# Designing a minibinder against ribonuclease VapC

How does a small protein hold on to a surface that is part charged, part greasy and part bare backbone? That is the problem at this site on the bacterial ribonuclease VapC, where arginine-bearing loops and a helix carrying histidine and tryptophan lie alongside a hydrophobic strand.

Our target has this sequence: MIVLDTHAWVWWATSSPRLSKNAAKAIHAARGVYVSAISCWEVAMLVAKGRLIFDRDVERWLELALKLPGIELVPLSLRIAVRSASLEEGFLGDPADCIIVATALEYGWVIVSKDQRIRSYPHVRAIW

We start from this 64-residue minibinder: RKKNNRKRYLYEAYLRKGNKGEVDVYDSDEDGYDSVEEVKEAVKEEAKKEGKTIAAIEVIEVWQ

The predicted pose of the binder on its target:
Amino acid sequence: MIVLDTHAWVWWATSSPRLSKNAAKAIHAARGVYVSAISCWEVAMLVAKGRLIFDRDVERWLELALKLPGIELVPLSLRIAVRSASLEEGFLGDPADCIIVATALEYGWVIVSKDQRIRSYPHVRAIW
Amino acid sequence: RKKNNRKRYLYEAYLRKGNKGEVDVYDSDEDGYDSVEEVKEAVKEEAKKEGKTIAAIEVIEVWQ
Repeated sequence: MIVLDTHAWVWWATSSPRLSKNAAKAIHAARGVYVSAISCWEVAMLVAKGRLIFDRDVERWLELALKLPGIELVPLSLRIAVRSASLEEGFLGDPADCIIVATALEYGWVIVSKDQRIRSYPHVRAIW
Repeated sequence: RKKNNRKRYLYEAYLRKGNKGEVDVYDSDEDGYDSVEEVKEAVKEEAKKEGKTIAAIEVIEVWQ
């Protein structure tokens, strides 16, 4: 079981060569591939800020990206929300990264991420 | 004492090369653009030149 960070999900959904070969292999091999609901918010925020631009409405883009084979949406539960605020060792990621890390810790999942803050966090496993 | 006085925009453009959803990535030059609107126009011209369509644009804000 794996969870994608937001950029890994976008790169998977767009078939981008920015997704590493190791990450792509992990996604293909996983029994379940999860995306946090916070990644939907993060994509929407990036689009609203002009930092990300798609060829279609962001809600439609997210719907299609969530329908990709093997992708499952993980809601932001009360337990994950609280856990994300108390990550050990002073995790330095932004709030969305905190929620993705907390999701992985709650379920014992590996994170697919290029982000060095996630990859260097000792309490979670990351693939890139 | 290096002084960065102006905000610029760089891009990574994801241009669709066929109807299967596969994309190529095109980076802006390092000089960048003054606005997101200029980025959009530049990517439109690149897509037209390459005979491709725009799947996504990532816009990167920098100070020069």

Every structure and every effect on binding here comes from a predictive model, with nothing measured.

At the outset, the binder's first two strands face target residues W11 and T14 and the loop around R18, while its third strand pairs with the target backbone from R51 to D55. Each step makes a substitution in the best design so far, which we call the current lead.

1. We begin with E12L, in the binder's first strand, where the glutamate forms a salt bridge with target R18. Predicted affinity is lower. Leucine rests against R18, but that arginine loses its contacts with binder V25 and D27, suggesting that the glutamate helps position it for them.

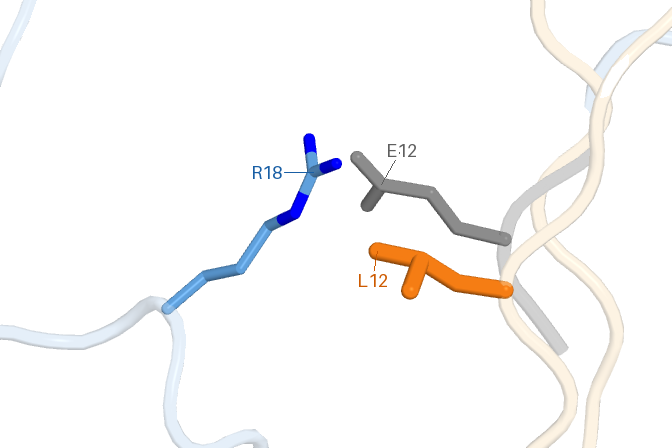
E12L beside target R18, with the old side chain in gray, the new one in orange and the target in blue. Here and below, any dashes link polar atoms that lie close in one sampled model; some don't hold up in repeat predictions, and the text doesn't count them.

2. I57L takes us to the third strand, where isoleucine lies against target I53 and shares a backbone hydrogen bond with it. The substitution is computed to be strongly unfavorable. The model can no longer place the binder reliably. Since these residues are isomers, shape probably matters: isoleucine branches at its beta carbon, which suits a strand.

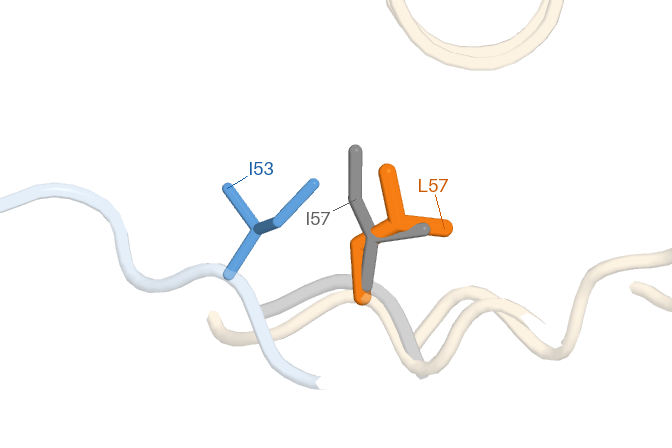
I57L, shown with target I53.

3. I57F puts an aromatic ring in place of that same isoleucine facing target I53. It comes out behind in the prediction. Phenylalanine keeps both the backbone bond and the packing, but binder K40 loses touch with I53, and binder Y14 with target T14. The ring may fit only by shifting the interface.

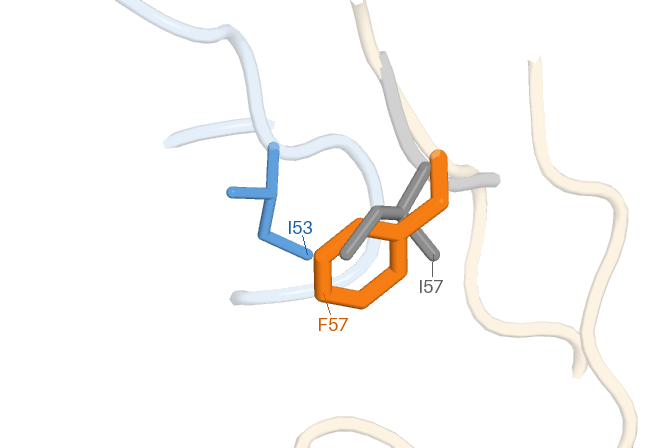
I57F next to target I53.

4. With I57W, the isoleucine paired with target I53 becomes the largest side chain of all. Predicted binding is much weaker, and no dependable arrangement of the complex emerges. Crowding is plausible, but size alone cannot explain why phenylalanine fares better than leucine. What all three replacements lack is the beta branch.

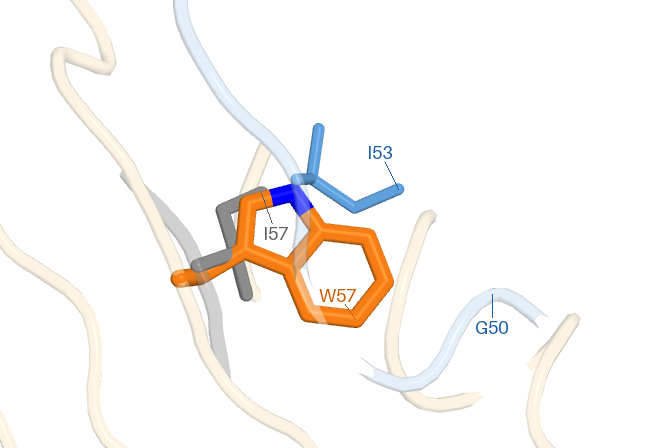
I57W with target G50 and I53.

5. Next door, E58M replaces a glutamate that hydrogen-bonds to target H7. This is computed to be unfavorable. Methionine settles against target L52 instead, and that greasy contact apparently does not repay the loss of a polar one.

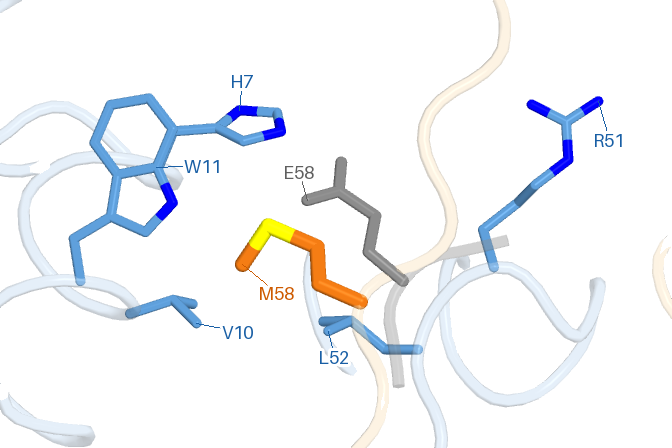
E58M among target H7, V10, W11, R51 and L52.

6. K40I moves us to the binder's helix, where the lysine leans on target I53. Predicted affinity is about the same, and the current lead stays. Isoleucine also reaches I53, so it may simply supply what the lysine's hydrocarbon stem already does.

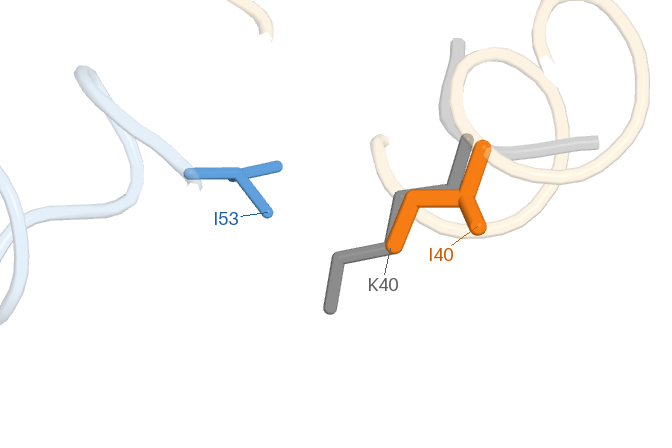
K40I alongside target I53.

7. Back in the third strand, V59D changes a valine that touches target R51 and hydrogen-bonds to it through the backbone. The design falls far behind in the prediction, with no reliable placement to inspect. An acid near an arginine sounds attractive, but aspartate is a poor strand former and may undermine the backbone pairing.

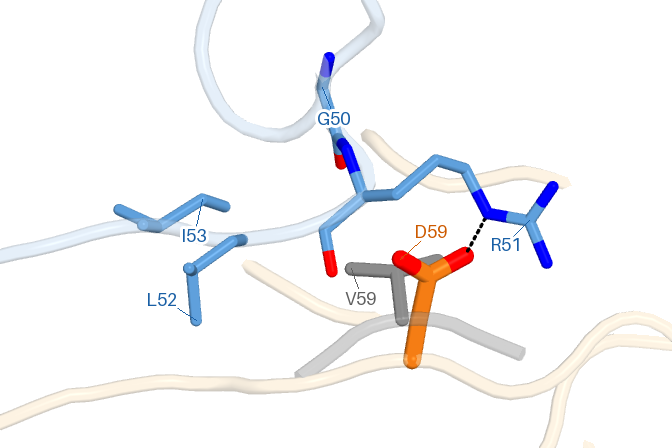
V59D with target G50, R51, L52 and I53.

8. E12Q swaps the glutamate bridging to target R18 for its neutral amide. Predicted binding is weaker. Glutamine only grazes R18, and binder V25 again loses its contact there. With shape nearly preserved, the likely missing ingredient is the negative charge.

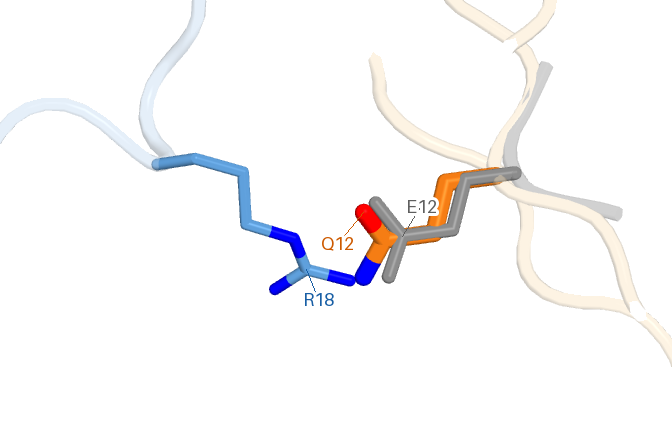
E12Q near target R18.

9. V23H alters a binder loop, where valine sits against target S16. The substitution is computed to be unfavorable. Histidine gives up that contact and merely brushes target T14, so the larger, more polar ring seems a poor match for this spot.

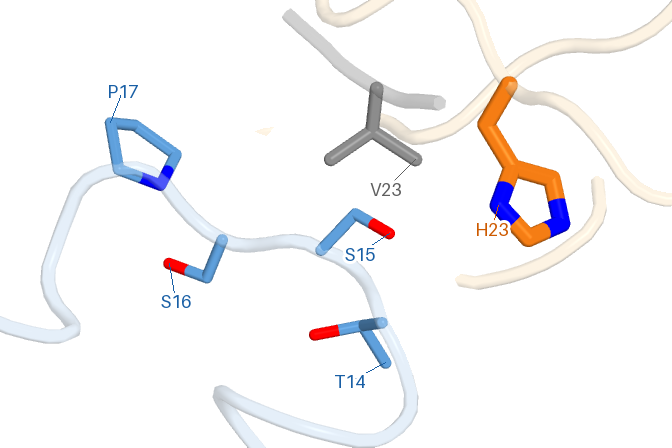
V23H with target T14, S15, S16 and P17.

10. D24E lengthens an acid in the second strand that has no lasting contact with the target. Predicted affinity is higher, and this becomes the current lead. The glutamate has no lasting contact either, but the interface rearranges. Binder E58 gains a hydrogen bond to target W11, binder V23 meets target S15, and binder Y14 trades target T14 for R18. Binder R16 loses both a salt bridge to target D55 and a repulsive approach to target R56. The benefit looks indirect, and we cannot assign it to any one of these shifts.

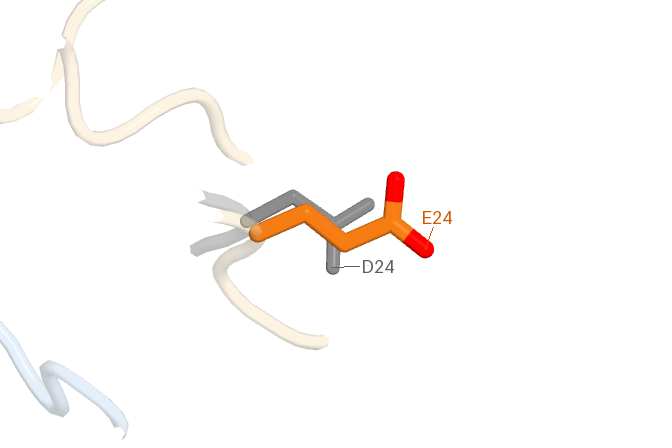
D24E, with no target residue near enough to draw.

11. We revisit E58M in this new background, where the glutamate hydrogen-bonds to target W11. Now predicted binding is far weaker. Methionine again finds target L52, while binder Y14 loses packing against target W11 and R18, and binder V59 against target G50. The larger penalty suggests that the glutamate matters more once it engages W11.

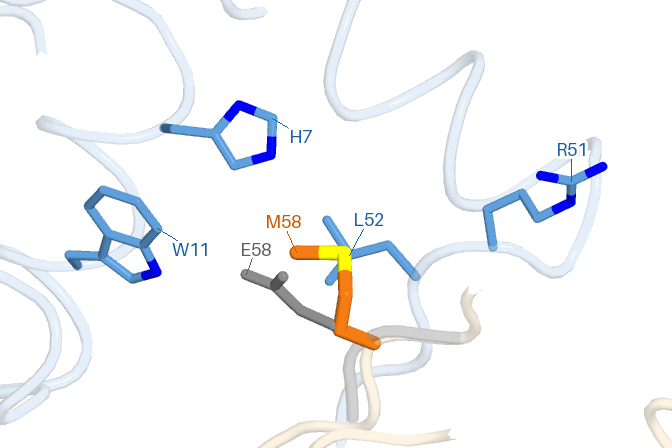
E58M with target H7, W11, R51 and L52.

12. A55V enlarges a third-strand alanine that, in the current lead, only skims target F54 and D55. It comes out ahead in the prediction, so we carry D24E+A55V forward. Valine reaches target T14, with other contacts unchanged. Its added methyl groups probably fill spare room, and its beta branch should suit the strand.

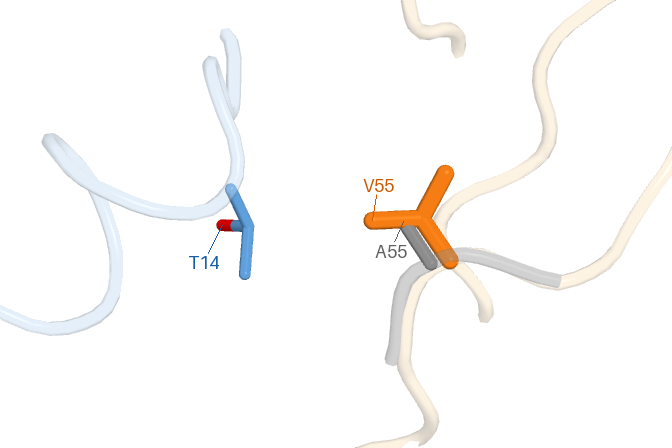
A55V beside target T14.

13. V59R replaces the valine that now lies against target G50 and R51 and pairs with the R51 backbone. Predicted affinity is much lower. Arginine keeps that pairing and even adds a hydrogen bond to the backbone of target K49, yet the binder loses contacts with target S15, S16 and P17. Taken with the aspartate result, this suggests that a compact, uncharged residue here keeps the whole binder seated.

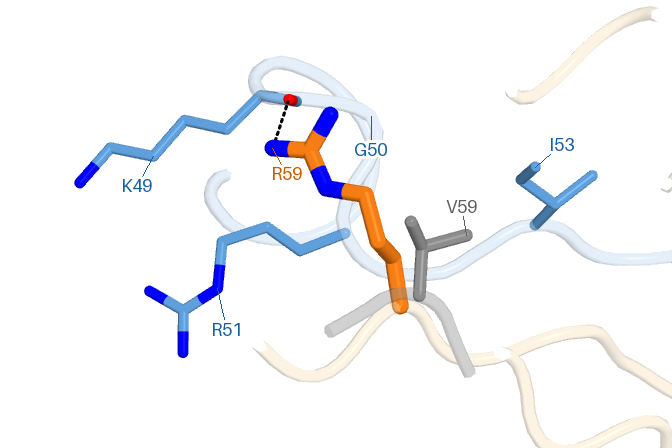
V59R among target K49, G50, R51 and I53.

14. E12R reverses the charge of the glutamate paired with target R18. This is computed to be highly unfavorable. The two arginines touch, putting like charges together where there was a salt bridge. Repulsion would explain why the penalty exceeds those for neutral leucine and glutamine.

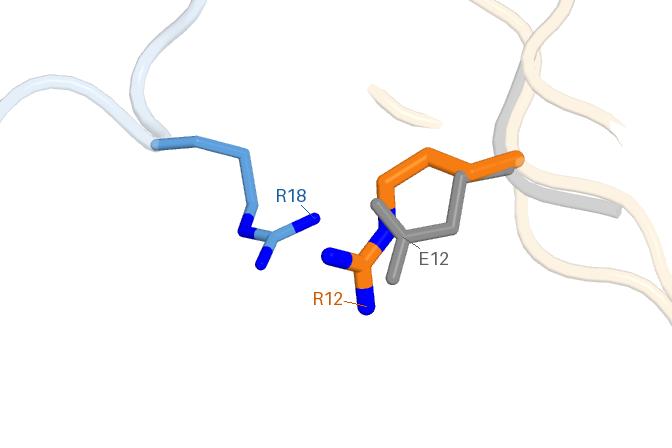
E12R and target R18.

15. V55N puts a polar amide in place of the valine resting on target T14. The design comes out behind in the prediction. Asparagine still touches T14 and adds a hydrogen bond to its backbone. That bond may not cover the cost of stripping water from the amide and giving up a good strand former.

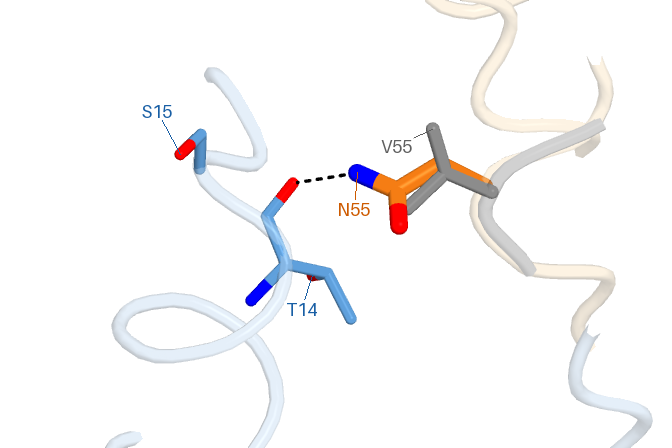
V55N with target T14 and S15.

16. K40E reverses the charge of the helix lysine lying against target I53. Predicted binding is essentially unchanged, so we keep the lysine. Glutamate makes the same contact. Positive, negative and nonpolar residues all perform alike here, which suggests that a little hydrocarbon is enough.

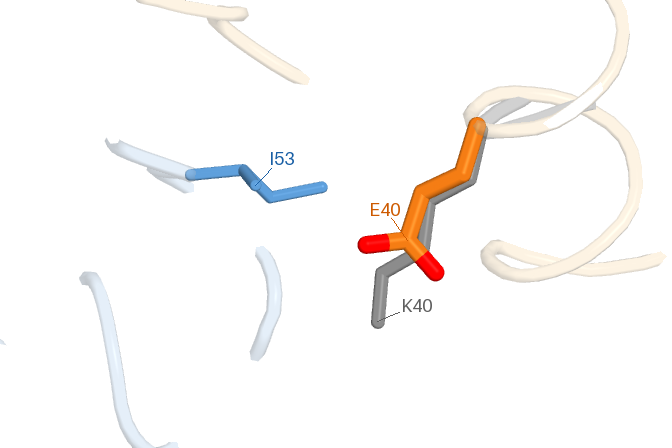
K40E next to target I53.

17. E58S shortens the glutamate that hydrogen-bonds to both H7 and W11 of the target. Predicted affinity is far lower. Serine makes neither bond and has only glancing contact with target R51 and L52. Polarity alone seems insufficient without glutamate's reach, and perhaps its charge.

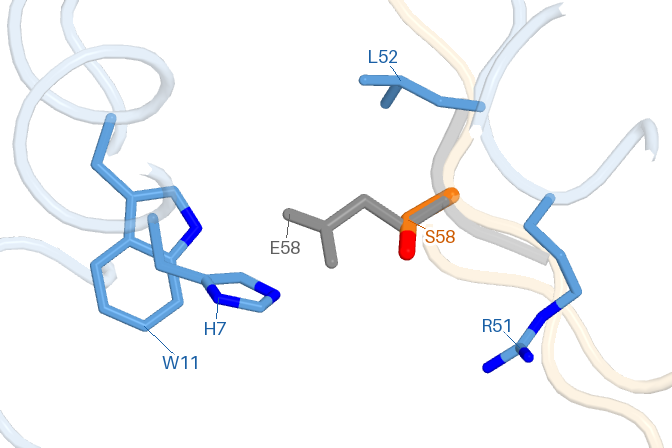
E58S among target H7, W11, R51 and L52.

18. K49R exchanges one positive residue for another in the binder's helix, at a position with no persistent target contact. The prediction is about level, and the current lead stands. Arginine finds no regular partner either, which probably explains the indifference.

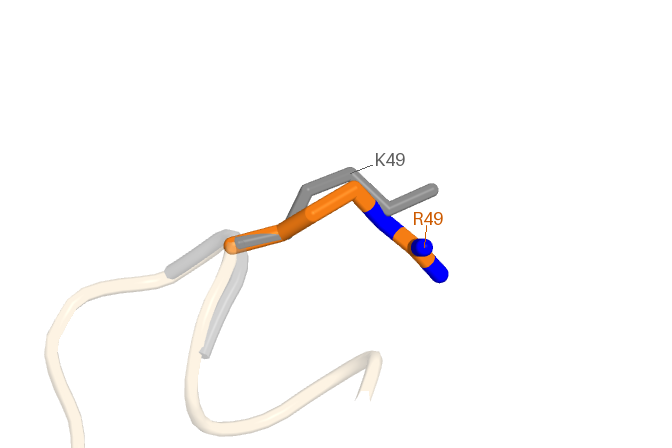
K49R on the binder, with no target residue close enough to show.

19. V23L adds a carbon to the loop valine that now nestles against target S15. Predicted binding is much weaker. Leucine only brushes target T14, S15 and S16. Binder Y14 gains a hydrogen bond to target S16, but binder Y14, V25 and V55 lose their packing on target W11, R18 and T14, respectively. As with histidine, a larger side chain seems not to fit, and here it may push its neighbors out of place.

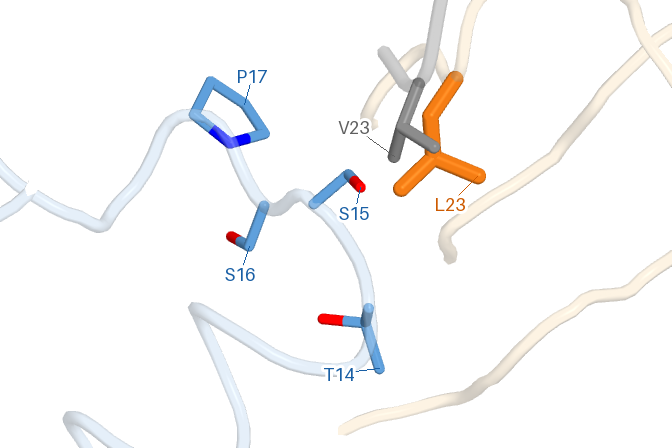
V23L with target T14, S15, S16 and P17.

The best design overall is therefore D24E+A55V, which comes out far ahead of the start in the prediction and has a confidently modelled interface.

Here is its sequence: RKKNNRKRYLYEAYLRKGNKGEVEVYDSDEDGYDSVEEVKEAVKEEAKKEGKTIVAIEVIEVWQ

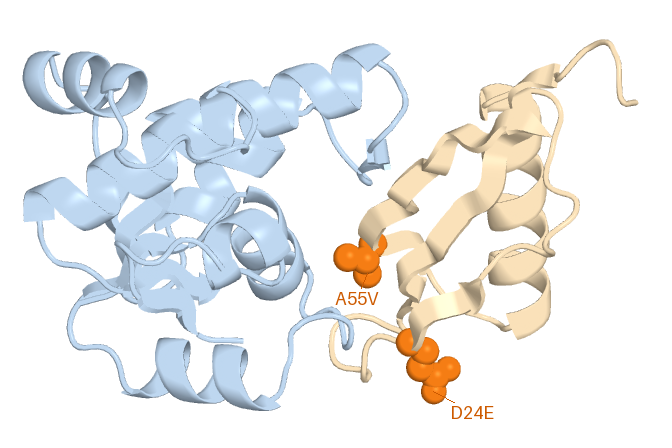
The final complex, with the target in pale blue, the binder in pale orange and the D24E+A55V side chains as orange spheres.

So what does this target want from a binder? The predictions favor acids around target R18, with a glutamate at binder position 12, and another glutamate at 58 that reaches target H7 and W11. Along the third strand they favor nonpolar, beta-branched residues: binder V55 against target T14, and binder I57 and V59 paired with the backbone of target I53 and R51. They prefer a small valine at binder position 23 and, apparently indirectly, glutamate over aspartate at 24. Binder Y14, V25, D27, A56 and E61 also line the interface, though no substitution tests them, while binder positions 40 and 49 tolerate the changes tried.

The things to avoid, on these predictions, are a neutral or positive residue at 12, a short or greasy one at 58, extra bulk at 23, charge at 59, and loss of the beta branch at 55, 57 or 59. Even a new hydrogen bond can leave predicted affinity lower when it comes at the expense of a side chain that already fits.